Target, the iron transporter FeoA from Gammaproteobacteria: MLILSDLRAGDIGRVCGYYTGNIFYRQKLLAMGLVPNTQFLVIRKAPLGDPIQIQVRNFYLILRKDEAMQLIIEQVFG

Starting binder, a 119-residue nanobody: EVQLVESGGGLVQPGRSLTLSCAASGFTVSSYWMGWYRQAPGKQRELVAAIGLEITYYADSVKGRFTISRDNAKNSIYLQMNSLRPEDTALYYCARVRRLFDEGSDAVWGQGTQVTVSS

Folding the sequences together gives this model.
Amino acid sequence: MLILSDLRAGDIGRVCGYYTGNIFYRQKLLAMGLVPNTQFLVIRKAPLGDPIQIQVRNFYLILRKDEAMQLIIEQVFG
Amino acid sequence: EVQLVESGGGLVQPGRSLTLSCAASGFTVSSYWMGWYRQAPGKQRELVAAIGLEITYYADSVKGRFTISRDNAKNSIYLQMNSLRPEDTALYYCARVRRLFDEGSDAVWGQGTQVTVSS
Repeated sequence: MLILSDLRAGDIGRVCGYYTGNIFYRQKLLAMGLVPNTQFLVIRKAPLGDPIQIQVRNFYLILRKDEAMQLIIEQVFG
Repeated sequence: EVQLVESGGGLVQPGRSLTLSCAASGFTVSSYWMGWYRQAPGKQRELVAAIGLEITYYADSVKGRFTISRDNAKNSIYLQMNSLRPEDTALYYCARVRRLFDEGSDAVWGQGTQVTVSS
């Protein structure tokens, strides 16, 4: 099981879900548009892994490490 | 066998346009992330544009001037290059990749097509 913070710049992922019982982060991530099956590209990670910039379709999102740790993802390969 | 063949490069004046083509065989382009990369003399290869299922990516240096596209019927990708500048001069490669910025050994590369922009 992978979380967003496990990925590196240039990695491609897809949203699978959110950690159970963390309604605050789930609502925040949903409000950002990170719904299940959304694909994203990791644009950059700061040296300490926070913040993380990703691209979703035609827009960028900036996530903090605590947000990125709550997003369950799968890595998209070819 | 998996192959990528680039074409469409040439010598053009600044401000003009070119369209690069990349024909793929041995796999279906719509199933993979595909990218255009370029390498100028003495520089490292850099990502120019990439196309996946729902995402197109462009390097800051080409945004608004270059467009990547895919034609599934021809199993090909294209790079429309408008408003060309001398700094766009490079050997342009088509690639099938698993990662965009650090491609690794899993990438498949074409032979490249030269684009030269000069007065």

The site lay mostly on FeoA's strands, including Gly10 to Ile12, Gln39 to Ile43, Gln55 and Tyr60, with loops contributing Arg8, Ala9, Arg57, Phe77 and Gly78. Residues are numbered sequentially along each chain, not by an antibody scheme.

None of these binders was made or tested, and all structures and outcomes were computed. Each step made one substitution in the baseline, the best design up to that point.

## Step 1: Arg98→Glu

With Arg98→Glu in CDR3, predicted binding went down. The arginine had rested against target Phe77, and an aromatic face generally suits a cation better than a carboxylate. The variant could not be placed reliably, so that explanation remained an inference.

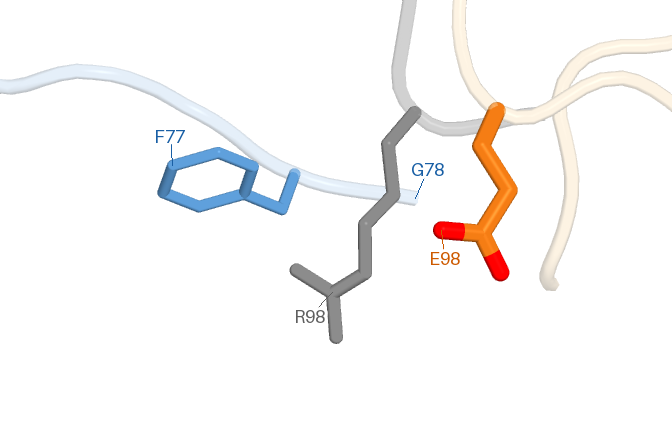
Arg98→Glu near target Phe77 and Gly78, with the old side chain gray, the new one orange and target residues blue. In every panel, a dashed line is a polar contact in that particular model; the discussion ignores those that don't recur across predictions.

## Step 2: Leu100→Met

Leu100→Met in CDR3 was predicted to be unfavorable for binding. Leucine had touched target Leu41 while its backbone hydrogen-bonded to that of target Gly10. The more flexible methionine may have supported this arrangement less well, though its own contacts were uncertain.

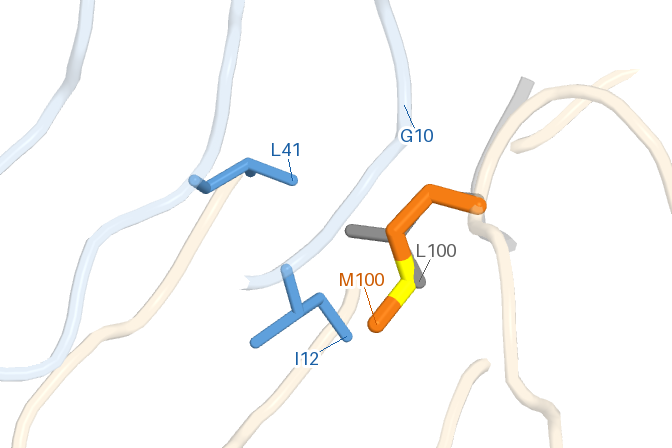
Leu100→Met with target Gly10, Ile12 and Leu41.

## Step 3: Phe101→Ile

When Phe101→Ile was applied, modelled binding fell. This CDR3 ring had covered target Ala9, Gly10 and Ile43. No dependable pose emerged for the variant, but a smaller, branched side chain plausibly covered less of that patch.

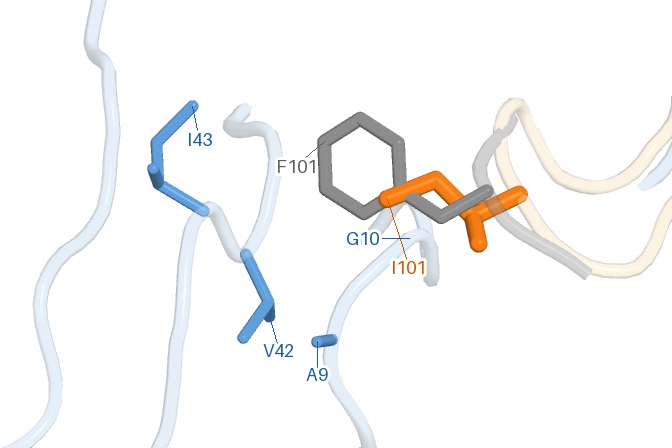
Phe101→Ile with target Ala9, Gly10, Val42 and Ile43.

## Step 4: Glu54→Arg

Glu54→Arg in CDR2 gave a binder expected to be poorer than the baseline. Glutamate had only grazed target Gln39 and Arg57. A positive charge near Arg57 may have been repelled, although the variant's placement was too uncertain to confirm this.

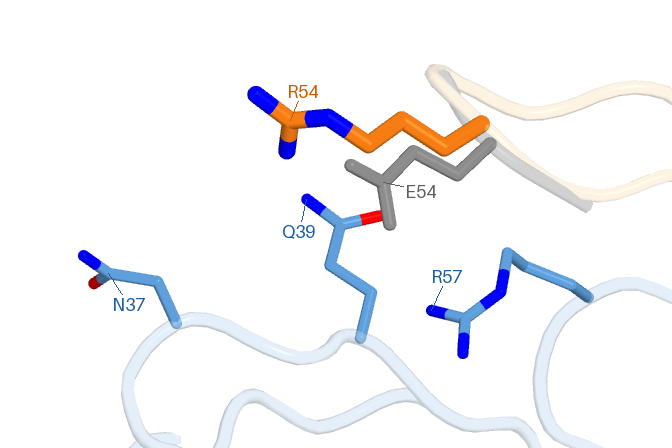
Glu54→Arg, with the variant laid onto the earlier pose, near target Asn37, Gln39 and Arg57.

## Step 5: Leu100→Tyr

With Leu100→Tyr, computed binding dropped, and the complex had no trustworthy pose. Since both flexible methionine and bulky tyrosine fell short, the space beside target Gly10 and Leu41 seemed to prefer leucine's compact shape.

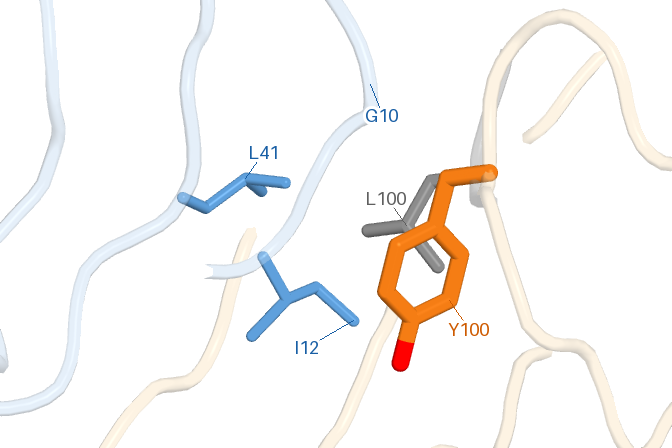
Leu100→Tyr with target Gly10, Ile12 and Leu41.

## Step 6: Phe101→Leu

Phe101→Leu was unfavorable for predicted binding. Like isoleucine, leucine kept the position hydrophobic but left the pose unresolved. Together they suggested that target Ala9, Gly10 and Ile43 were better served by a broad, flat ring.

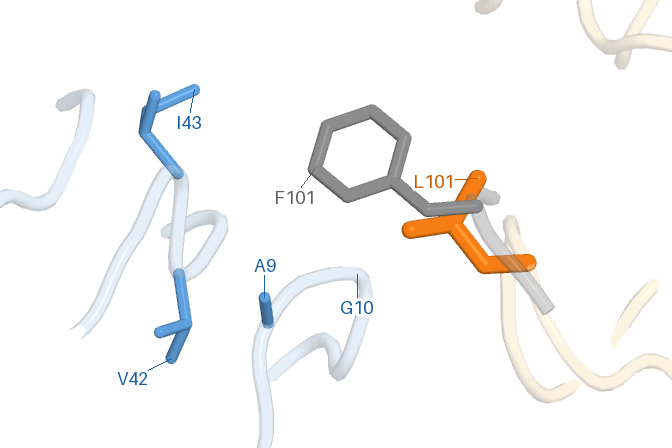
Phe101→Leu with target Ala9, Gly10, Val42 and Ile43.

## Step 7: Arg99→Gly

Once Arg99→Gly was made in CDR3, expected binding declined. Despite lying near the like-charged target Arg8, the arginine had formed a salt bridge with target Asp11 and a hydrogen bond to the backbone of target Ala9. Glycine could supply neither and may have loosened the loop; its position could not be established.

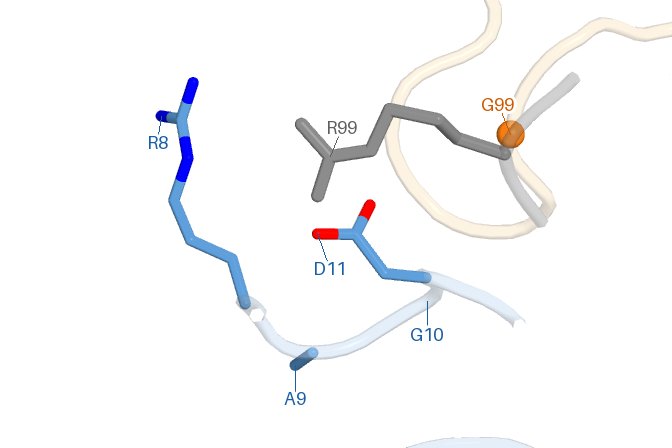
Arg99→Gly with target Arg8, Ala9, Gly10 and Asp11.

## Step 8: Tyr32→Ser

Tyr32→Ser in CDR1 gave a better predicted binder, which became the baseline. Tyrosine had leaned on target Gly78, whereas serine made no lasting contact, and binder Lys63 lost its hydrogen bond to target Tyr60. These losses did not explain the improvement.

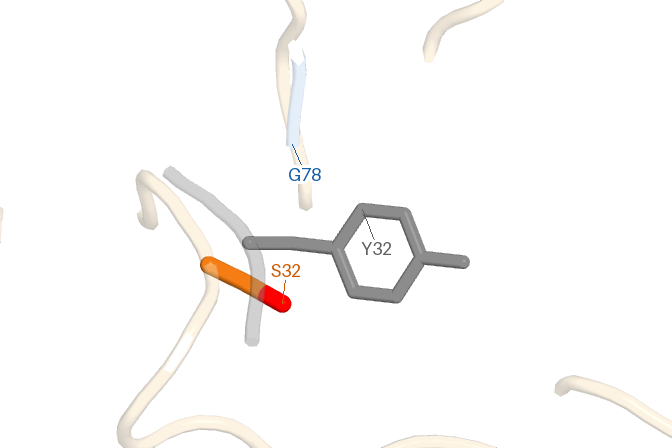
Tyr32→Ser beside target Gly78.

## Step 9: Arg98→Glu

With Arg98→Glu, now alongside Ser32, predicted binding again went down. Glutamate still lay against target Phe77, so simply keeping that contact was not enough. Arginine's charge or length probably mattered, and it was retained.

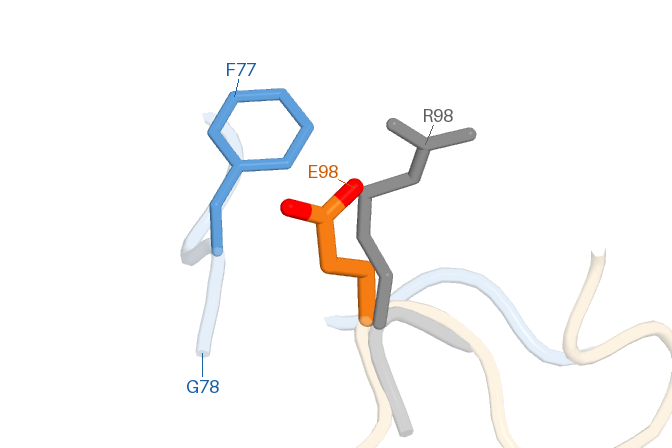
Arg98→Glu with target Phe77 and Gly78.

## Step 10: Leu53→Gly

Leu53→Gly in CDR2 was favorable for modelled binding and was carried forward. Leucine had pressed against target Gln39; glycine only brushed target Ile12, Gln39 and Phe77, and the binder shifted. Its Trp33 gained a hydrogen bond to the backbone of target Gly10 and contact with target Leu41, while its Glu54 backbone hydrogen-bonded to target Gln39.

In exchange, binder Glu54, Ile55 and Arg98 lost contact with target Arg57, Gln55 and Phe77, respectively. Removing a side chain apparently let neighboring residues settle into a better fit.

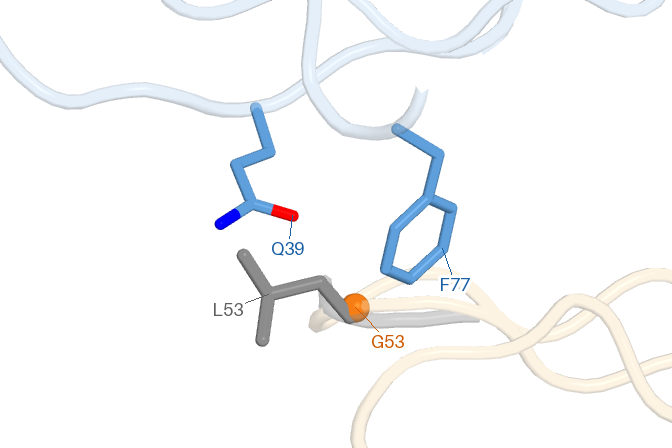
Leu53→Gly, with the old binder laid onto the new pose, near target Gln39 and Phe77.

## Step 11: Glu54→Thr

When Glu54→Thr was applied, computed binding stayed about flat, and the baseline kept glutamate. Threonine preserved the packing and backbone hydrogen bond with target Gln39 and added a further hydrogen bond to it, while binder Arg99 gained contact with target Arg8. The new bond may merely have replaced one to water.

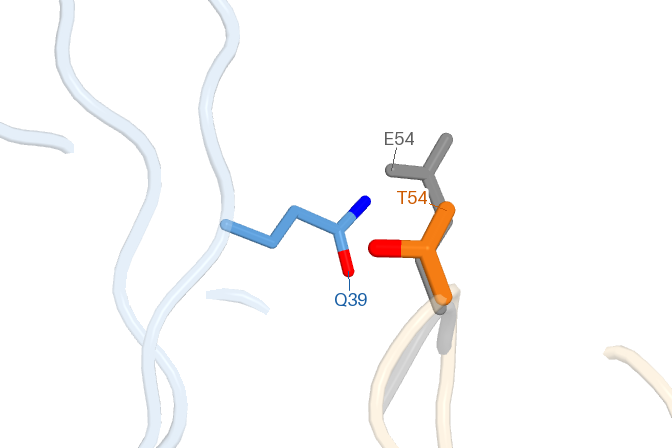
Glu54→Thr beside target Gln39.

## Step 12: Ser32→Arg

Ser32→Arg gave a binder predicted to be on par with the baseline, so serine stayed. Both residues only skimmed target Phe77. Because a large arginine was tolerated here, size alone seemed unlikely to explain tyrosine's earlier disadvantage, although the pose had since shifted.

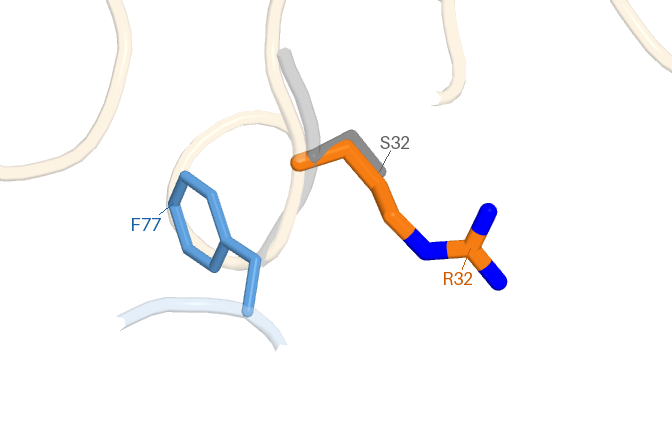
Ser32→Arg beside target Phe77.

## Step 13: Trp33→Leu

With Trp33→Leu in CDR1, predicted binding rose sharply, setting a new baseline. Tryptophan had contacted target Ile12 and Leu41 and hydrogen-bonded to the backbone of Gly10. Leucine gave up that bond and nestled against target Ile12 and Phe77.

Meanwhile, target Arg8 gained contact with binder Arg99 and a salt bridge with binder Asp102. The smaller hydrophobic residue may have both fitted its patch better and helped CDR3 engage.

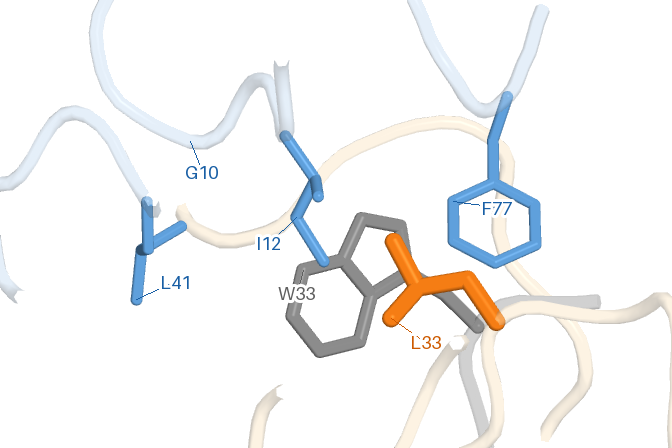
Trp33→Leu with target Gly10, Ile12, Leu41 and Phe77.

## Step 14: Asp102→Thr

Asp102→Thr in CDR3 was roughly neutral for modelled binding and was not kept. The salt bridge to target Arg8 disappeared and threonine found no stable partner, though binder Arg99 gained contact with target Ala9. That bridge was therefore probably not the main source of the previous gain.

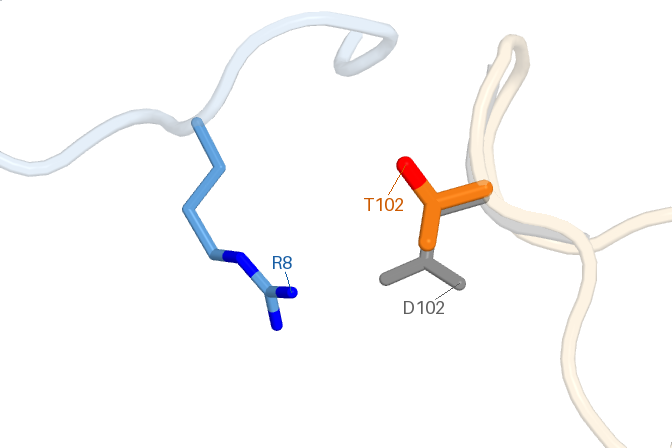
Asp102→Thr beside target Arg8.

## Step 15: Tyr57→Gln

When Tyr57→Gln was made in CDR2, expected binding fell steeply. Tyrosine had spanned target Leu41 and Ile43, whereas glutamine reached only Leu41. A polar amide was presumably a poor replacement for a ring over these hydrophobic strand residues.

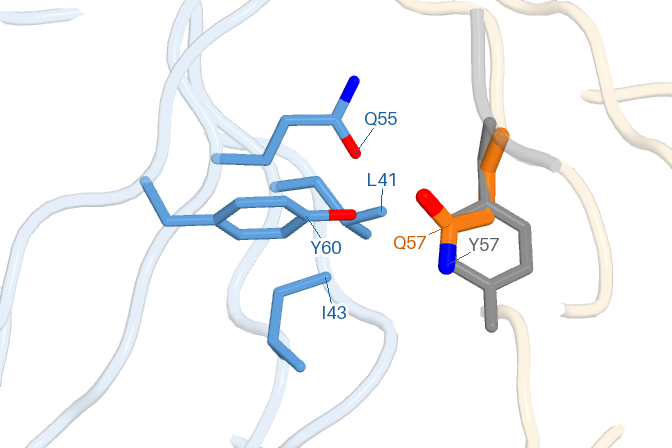
Tyr57→Gln with target Leu41, Ile43, Gln55 and Tyr60.

## Step 16: Arg99→Glu

Arg99→Glu gave a far poorer predicted binder than the baseline. Arginine had lain against target Arg8 and Gly10 and paired with Asp11; glutamate instead put a negative charge beside that aspartate. Binder Leu100 also lost its packing against target Gly10, and binder Asp102 its bridge to Arg8. Together with the glycine result, this pointed to the Asp11 pairing as an anchor for CDR3.

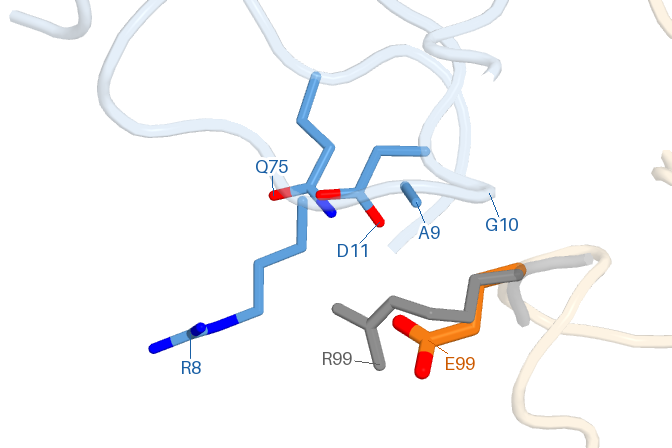
Arg99→Glu with target Arg8, Ala9, Gly10, Asp11 and Gln75.

## Step 17: Thr56→Arg

With Thr56→Arg in CDR2, computed binding stayed about the same, and threonine remained. Both residues hydrogen-bonded to target Gln55 through their own backbone, which probably explained the tolerance. Binder Leu33 lost contact with target Ile12 at no evident cost.

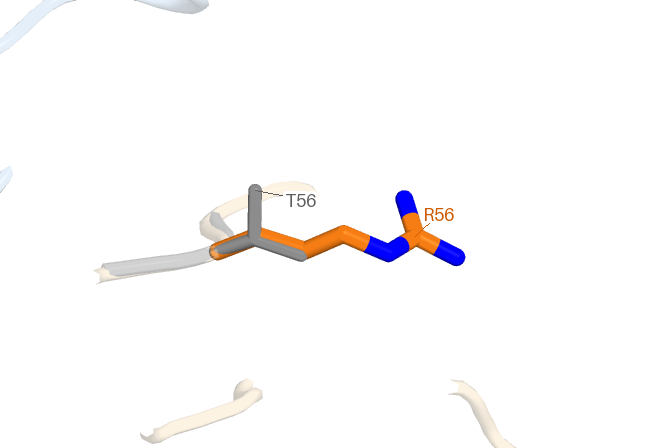
Thr56→Arg, with no target residue near enough to draw.

## Step 18: Ser31→Val

Ser31→Val in CDR1 was essentially neutral for predicted binding and was not adopted. Either residue made only glancing contact with target Phe77, so valine's hydrophobic surface probably had little to bury against.

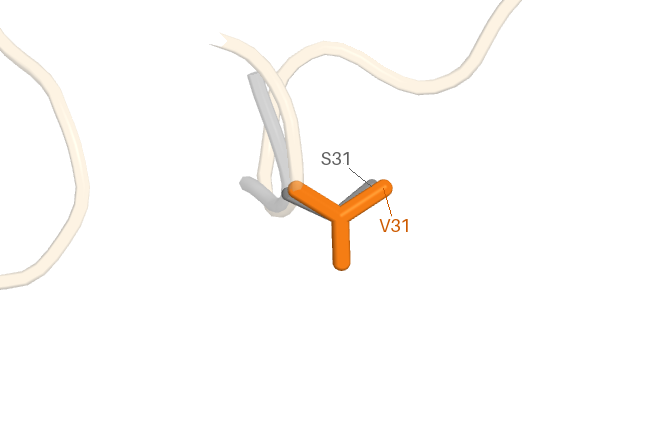
Ser31→Val, with no target residue close enough to show.

## The final design and what the target favored

The best design came from step 13 and carried Tyr32→Ser/Trp33→Leu/Leu53→Gly. It was predicted to bind far better than the start, with a confidently modelled interface in which framework Lys63 again hydrogen-bonded to target Tyr60.

Final sequence: EVQLVESGGGLVQPGRSLTLSCAASGFTVSSSLMGWYRQAPGKQRELVAAIGGEITYYADSVKGRFTISRDNAKNSIYLQMNSLRPEDTALYYCARVRRLFDEGSDAVWGQGTQVTVSS

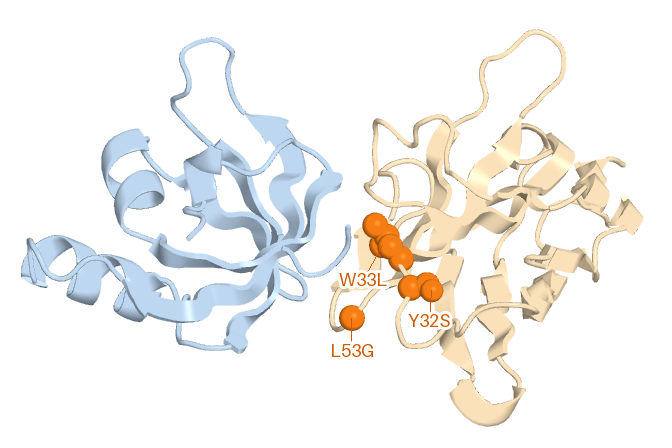
The final complex, with the target pale blue, the binder pale orange and side chains that differ from the start as orange spheres.

The predictions favored aromatic rings at binder positions 57 and 101, covering the target's Leu41, Ile43, Ala9 and Gly10, and leucine at 100, with its backbone bonded to target Gly10. They also favored arginine at 99, opposite target Asp11, and at 98, beside the target's C-terminus. Near target Ile12, Gln39 and Phe77 they preferred less bulk, with leucine at 33 and glycine at 53. Binder positions 31, 56 and 102 tolerated the substitutions tried, as did 54 with threonine and 32 with serine or arginine.

The predictions disfavored negative charge at 98 or 99, glycine at 99, and loss of either ring at 57 or 101. On the starting design they also disfavored tyrosine at 32, arginine at 54, and methionine or tyrosine at 100.